# Reshaping a nanobody for a small zinc finger protein, one replacement at a time

The target is the small CPxCG-related zinc finger protein from Halogranum, and the binder is a nanobody. Residues are numbered sequentially along each chain.

Target: MKVKYRVTNPESPEPDYEAVETVPCCQECLDAWERETFTFEAGVDLDTDESVAIVCVRAYERTDEGEFESALPMYYCPFCGTGILCVEVDD

Starting nanobody: QVQLVETGGGLVQPGGSLRLSCTASGFTFPVFLTTWYRQAPGKQRELVAVIFFGGGRTNYTDSVRGRFTISRDNTKNMVYLQMNSLKPEDTAVYYCNVNGSDSWGQGTQVTVSS

Structure prediction before any mutation:
């Protein structure tokens, strides 16, 4: 899976990322992306302090008060095993 | 070496305030999510608050909403939990966690007692 993205609010202390094009590796990957099962998150490499983009799977923690949205990092497509690549684009 | 360090706990009177800090180091993957949990004696660890680093998106359990604020200082890679209007039922060991990992620190004790 290849995700082309743009940084939104680049001057913010909490920048965010927008996926502008997704090249799916399989039909299940495409379906998961379209249903928002996959999320696109901004993270930080703690060694370099660089901002990085991460594809995640949407997750929930069940509590007595309901469900809490969470996410798990994903490095390979869970359906076909193809690696995930995130590429920043100018536009 | 993976480390999670929680600081800022203490003994406080009801209605008081504390600010907890979470420092993470040694992780080989990018961190995008920090969660605060707490565990009272004889109870399971329960979720308190979460922050996603993109856009500073946050959520809270109903028992702390409006009283606790989770925040991040990206210049220091630190995450805070500001706890106001503390109640005796907030007494617990507080833990932070990153990315839903299975790594845990020692936690920091918060005791609210008159």
């Amino acid at each position: 899976m290849k995700v082309k993205y743009r940084v939104t609010n680049p001057e913010s202390p909490e920048p965010d990322y927008e996926a502008v094009e997704t090249v799916p590796c399989c039909q299940e990957c495409l379906d998961a992306w379209e249903r928002e099962t996959f999320t696109f998150e901004a993270g930080v490499d703690l060694d370099t302090d660089e901002s990085v983009a991460i594809v995640c799977v949407r997750a929930y923690e069940r509590t007595d008060e309901g469900e809490f949205e969470s996410a798990l990092p994903m490095y390979y497509c869970p359906f076909c095993g193809t690696g995930i690549l995130c590429v920043e684009v100018d536009d | 070496q993976v480390q999670l360090v929680e600081t800022g706990g203490g003994l406080v009177q009801p209605g008081g305030s504390l600010r907890l800090s979470c420092t993470a180091s040694g992780f080989t993957f990018p961190v995008f999510l920090t969660t605060w949990y707490r565990q009272a004696p004889g109870k399971q660890r329960e979720l308190v608050a979460v922050i996603f680093f993109g856009g500073g998106r946050t959520n809270y359990t109903d028992s702390v909403r409006g009283r606790f604020t989770i925040s991040r200082d990206n210049t220091k890679n630190m995450v805070y939990l500001q706890m106001n209007s503390l109640k005796p039922e907030d007494t617990a060991v507080y833990y932070c966690n990153v990315n839903g990992s299975d790594s845990w620190g020692q936690g920091t004790q918060v005791t609210v007692s008159s």

The structures and binding outcomes below are all computed estimates, drawn from predicted interfaces; none has been measured.

## G54->Y

Does G54->Y, in CDR2, leave the target bound more firmly than the starting design does? No, less firmly, by prediction. G54 sits near the target's P15, D16 and A42 without making much contact, so there is little to lose there. With Y54 the model no longer settles on a reliable placement. A large ring where there was no side chain may crowd this spot, though the contacts can't confirm it.

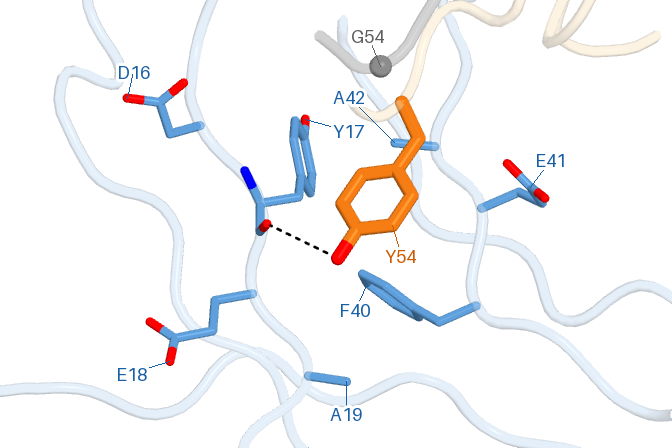
G54->Y in close-up, with the old side chain in gray, the new one in orange and target residues, including D16, E41 and A42, in blue. The close-ups each come from a single predicted structure, whose polar contacts are dashed; the text follows the consensus of the predictions, so the two can differ.

## L33->V

What does L33->V, in CDR1, do to binding? The prediction is negative. L33 lies close to the target's S70 and A71, touching them only lightly. V33 is also greasy but smaller, and the modelled complex loses its dependable pose. A shorter side chain probably fills this spot less well, but such light contacts explain little of the result.

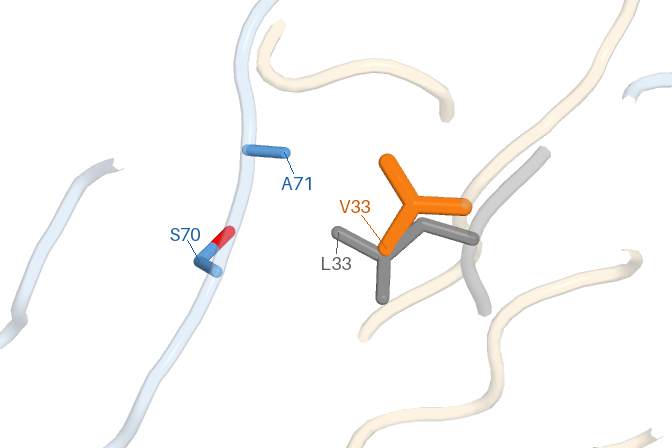
L33->V in close-up, beside the target's S70 and A71.

## G55->R

Does G55->R, in CDR2, improve the fit with the target? Yes, binding is predicted to improve, and R55 joins the working design. G55 offers only its backbone, hydrogen-bonded to the backbone of the target's E14. R55 instead lies against D16 and forms a salt bridge with it. Opposite charges attract, which likely helps beside this acidic stretch. Elsewhere, the binder's F29 also gains contacts with I54, P73 and M74.

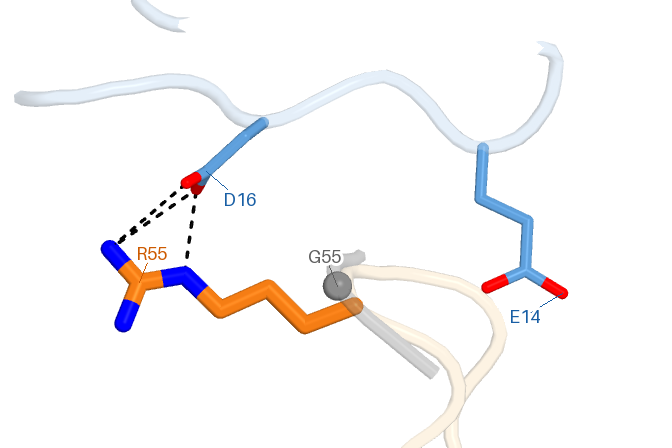
G55->R in close-up, with the target's E14 and D16.

## F53->V

With R55 in place, does the binder hold the target better after F53->V, also in CDR2? Yes, it is predicted to attach better, so V53 is carried forward too. F53 rests on V44 alone, whereas the smaller V53 touches P15, A42, G43 and V44. A compact greasy side chain seems to suit this patch better than a large ring. The backbone of R55 also gains a hydrogen bond to the backbone of P15.

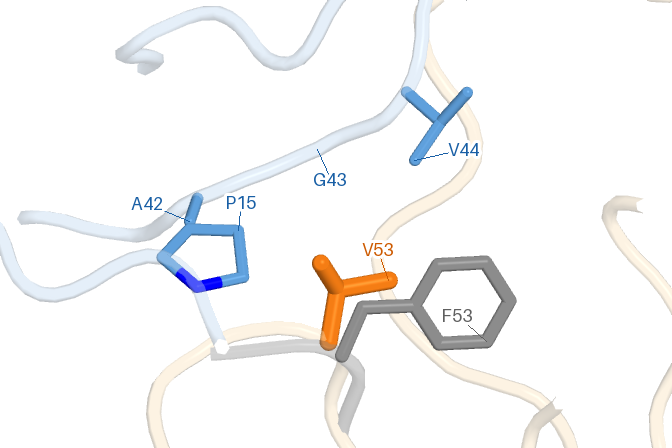
F53->V in close-up, with the target's P15, A42, G43 and V44.

## P30->Y

Would P30->Y, in CDR1, make the working design grip more firmly? No, the model expects much weaker binding. P30 nestles against the target's G43, V52 and I54. Y30 keeps V52, picks up D45 and loses the other two. Nearby, F29 lets go of I54 and P73 and shifts to L46. The bulkier, more polar side chain probably doesn't fit where the compact proline did.

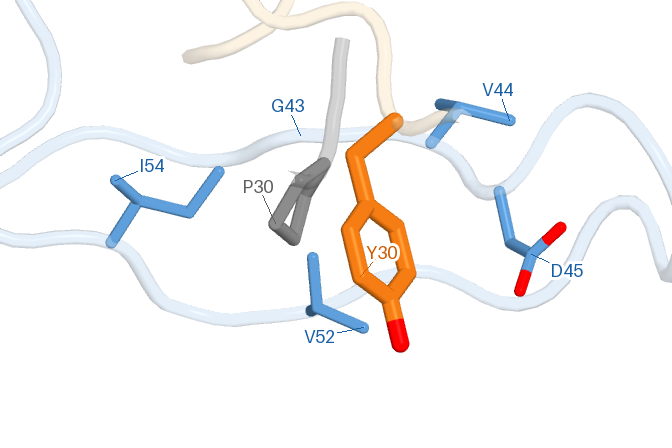
P30->Y in close-up, with the target's G43, V44, D45, V52 and I54.

## F29->L

What is the effect of F29->L, in CDR1? Strongly negative, according to the prediction. F29 is surrounded by I54, P73, M74 and Y75 of the target, and its backbone hydrogen-bonds to Y75. L29 keeps only the packing against Y75. Leucine is greasy but has no aromatic ring, and it apparently can't cover the same surface. The neighboring T28 loses its own hydrogen bond to Y75 as well.

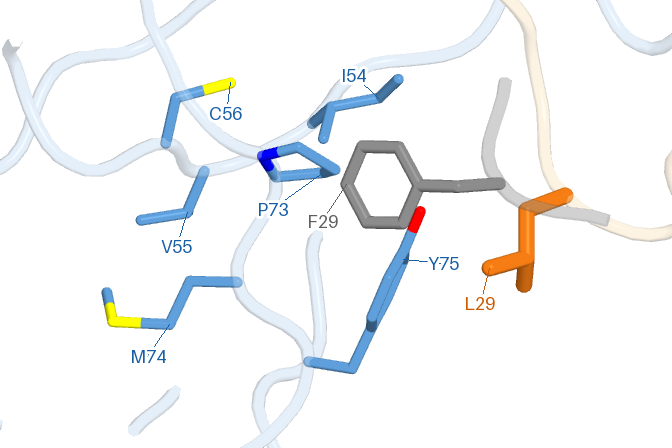
F29->L in close-up, with the target's I54, P73, M74 and Y75.

## F29->G

Is the interface more complementary with F29->G? No, binding is predicted to worsen greatly. Glycine has no side chain to replace the ring that covers I54, P73, M74 and Y75, and the model finds no trustworthy arrangement for the complex. The likely reason is simply the loss of that greasy surface.

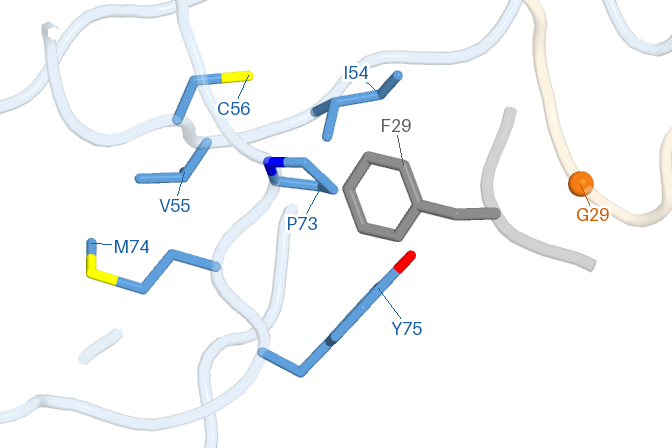
F29->G in close-up, with the target's I54, P73, M74 and Y75.

## R55->G

Does the binder attach better if R55->G returns this position to its original residue, now with V53 alongside? No, it is predicted to attach far less well. R55 pairs with D16 through its charge and with P15 through its backbone. G55 merely sits near E14, P15 and D16. Losing the positive charge beside D16 probably matters, and F29 also loses its contacts with I54 and P73.

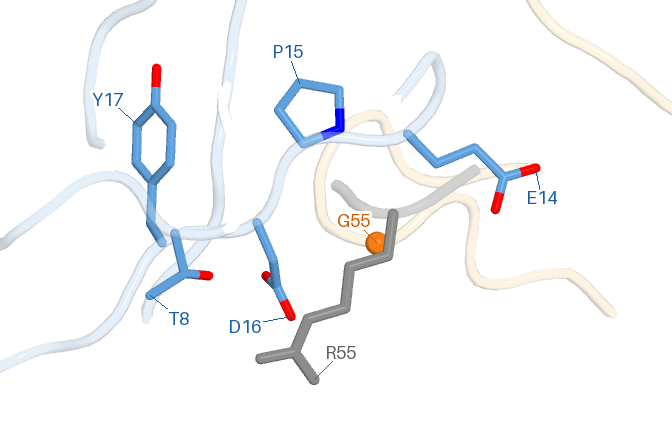
R55->G in close-up, with the target's E14, P15 and D16.

## F29->M with V31->L

Does pairing F29->M with V31->L, both in CDR1, give a firmer hold? No, a much looser one is predicted. M29 still touches P73 and Y75 but gives up I54, M74 and the backbone bond to Y75. L31 keeps what V31 had: a backbone pairing with V44 and packing on L46. The visible losses are therefore mostly at position 29, where a flexible, ringless side chain may be a poor substitute, but the pair was only tested together.

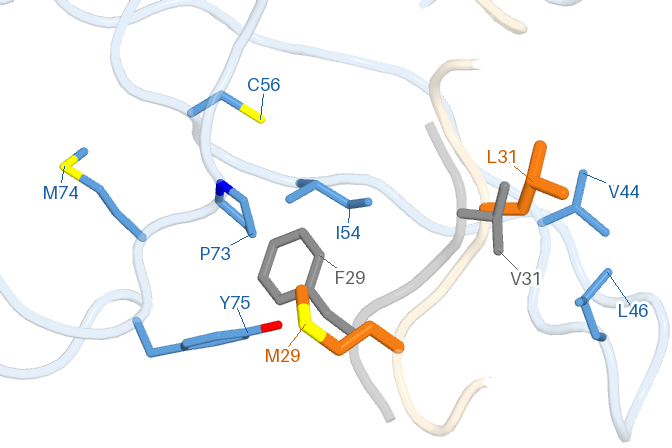
F29->M and V31->L in close-up, with the target's V44, L46, I54, P73, M74 and Y75.

## F29->W

What about a larger ring, F29->W? The predicted effect is negative, and large. W29 stays against P73 and Y75 but loses I54, M74 and the backbone hydrogen bond to Y75. P30 also drops G43, and L33 drops S70. Being aromatic is evidently not enough by itself in the model; tryptophan is probably too big for this site.

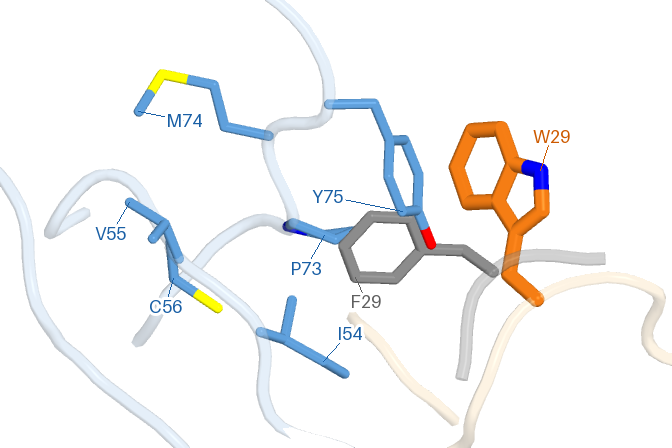
F29->W in close-up, with the target's I54, P73, M74 and Y75.

## F32->L

Does F32->L, also in CDR1, improve the match with the target? No, binding is predicted to be far worse. F32 reaches I54, C56, A71, L72 and P73, a broad greasy patch. L32 holds on to I54, C56 and P73 but loses A71 and L72. The smaller, ringless side chain likely covers too little, and F29 slips away from I54 and P73 at the same time.

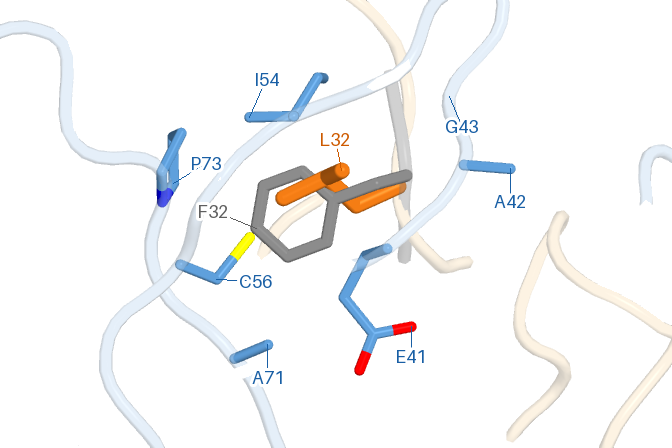
F32->L in close-up, with the target's I54, C56, A71 and P73.

## R55->L with N59->L

Would the nanobody attach better with two CDR2 replacements, R55->L and N59->L? No, much less well, the model suggests. R55 has its salt bridge with D16, and N59 lies against the target's F68. With both leucines there is no reliable pose to read contacts from. L55 can't pair with D16's charge, which fits the result, but the share belonging to L59 is unknown.

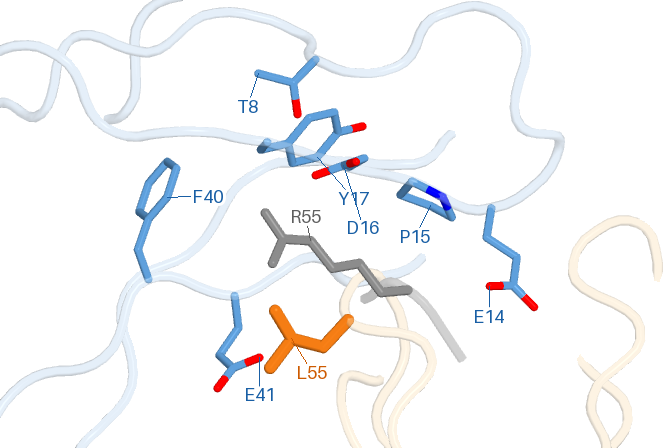
R55->L, with the variant laid onto the earlier design's pose, near the target's E14, P15 and D16.

## R57->M with N59->F

Does the target end up held more firmly with R57->M and N59->F, again both in CDR2? No, far less firmly, by prediction. R57 forms a salt bridge with the target's E41, while N59 packs on F68. Neither new side chain is placed with any confidence. Methionine carries no charge to answer E41, a plausible cause, though the two replacements can't be separated.

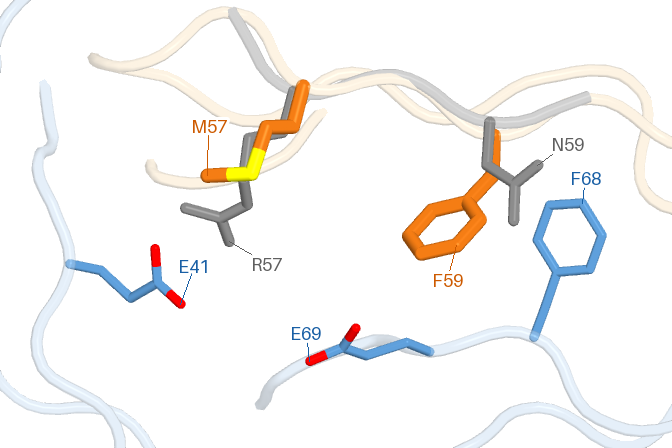
R57->M and N59->F, with the variant laid onto the earlier design's pose, near the target's E41, F68 and E69.

## F29->K

What does a charged side chain do at position 29, with F29->K? The predicted effect is strongly negative. K29 keeps Y75 alone, losing I54, P73 and M74. S63 of the binder gains hydrogen bonds to the target's E65, but they don't rescue the variant. A positive charge is probably out of place on this largely greasy surface.

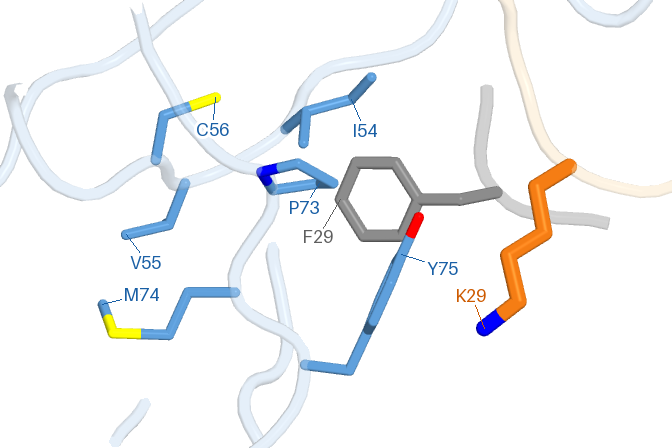
F29->K in close-up, with the target's I54, P73, M74 and Y75.

## F29->L with V53->Y

Does F29->L fit any better when V53->Y comes with it? No, binding is again predicted to be much worse. L29 keeps only Y75, as it did alone. Y53 hovers near E14, A42 and V44, where V53 packed against P15, A42, G43 and V44. L29 was already heavily unfavorable by itself, so this variant shows no rescue by Y53 but can't isolate its effect.

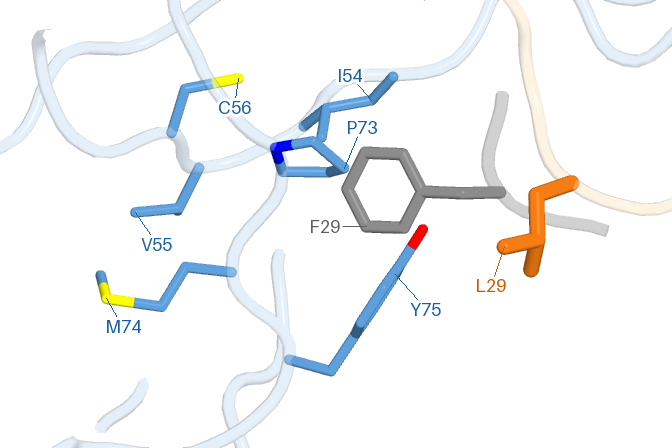
F29->L in close-up, with the target's I54, P73, M74 and Y75.

## F29->Y with G100->N

Could F29->Y, joined by G100->N in CDR3, make the binder attach better than before? Yes, better attachment is predicted, and both enter the working design. Y29 keeps I54, P73, M74 and Y75, and its side chain hydrogen-bonds to the backbones of V55 and M74. G100 had no steady contact; N100 hydrogen-bonds to S70 and to the backbone of A71, and touches L72. Added polar groups that find partners likely help, even though T28 loses its bond to Y75. How the benefit divides between the two is unknown.

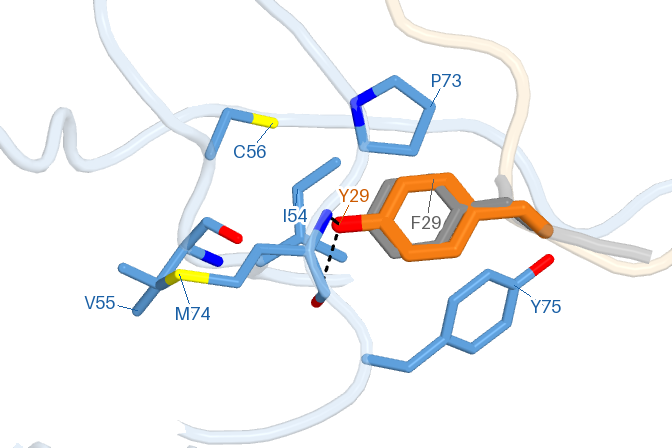
F29->Y in close-up, with the target's I54, V55, P73, M74 and Y75.

## F32->I with F52->E

Starting from that design, do F32->I in CDR1 and F52->E in CDR2 tighten the predicted hold? No, they loosen it severely. I32 loses I54, L72 and P73. F52 packs on E41, E69 and S70, but E52 puts a negative charge near those same two glutamates, which probably repels, despite a new salt bridge with the target's R58. The whole pose shifts and Y29 loses its hydrogen bonds, so the blame can't be divided.

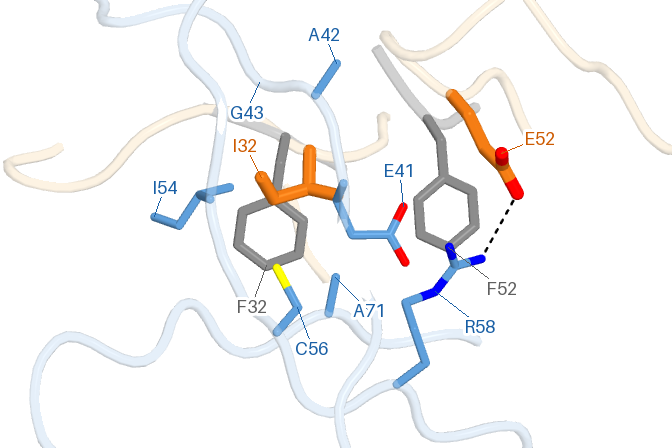
F32->I and F52->E in close-up, with the target's E41, I54, C56, R58 and A71.

## P30->F

And P30->F, a ring without tyrosine's hydroxyl? The predicted effect is negative, and large. F30 keeps V52 and I54 and gains Y75, but loses G43. Meanwhile Y29 gives up I54, P73 and its bond to the backbone of V55. Greasiness alone doesn't satisfy this position; a bulky ring here likely disturbs its neighbor.

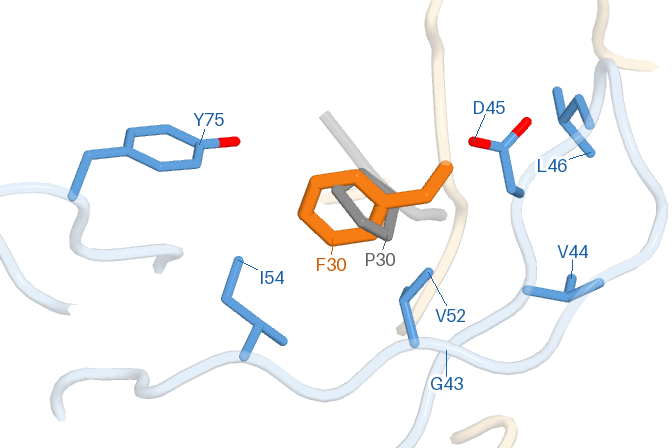
P30->F in close-up, with the target's G43, V52, I54 and Y75.

## The design that comes out ahead

The best design overall carries F29->Y, F53->V, G55->R and G100->N, and is predicted to bind far better than the starting nanobody.

Final nanobody: QVQLVETGGGLVQPGGSLRLSCTASGFTYPVFLTTWYRQAPGKQRELVAVIFVGRGRTNYTDSVRGRFTISRDNTKNMVYLQMNSLKPEDTAVYYCNVNNSDSWGQGTQVTVSS

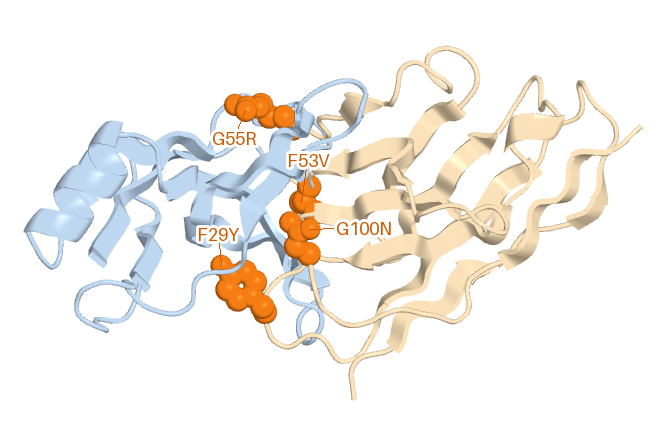
The whole final complex, with the target in pale blue, the binder in pale orange and the side chains that differ from the start as orange spheres.

## What this target wants from a binder

The predictions favor a CDR1 that covers the target's greasy surface closely. Position 29 is the most thoroughly tested: leucine, glycine, tryptophan and lysine all fare far worse than phenylalanine, as does methionine alongside a second replacement. Tyrosine is the only replacement there found in an improved design, though it arrived with N100. A medium-sized aromatic ring looks best. Position 30 favors compact proline over either ring tried. Position 32 favors phenylalanine; leucine fails there, and isoleucine fails in a pair.

CDR2 faces a more acidic surface. Arginine at 55 is supported in both directions, since gaining it helps and losing it hurts, and D16 is its natural partner. R57, which bridges to E41 and E69 in the final model, is probably worth keeping too, though it was only replaced together with N59. Valine at 53 is favored over phenylalanine. At 52, a negative charge so near E41 and E69 looks unwise, with the caution that it was tested only in a pair.

In CDR3, asparagine at 100 offers polar contacts to S70 and A71, a promising feature whose own contribution remains unproven. What the predictions advise against is extra bulk at 30 or 54, trimming L33, and giving up the ring at 29 or the positive charge at 55.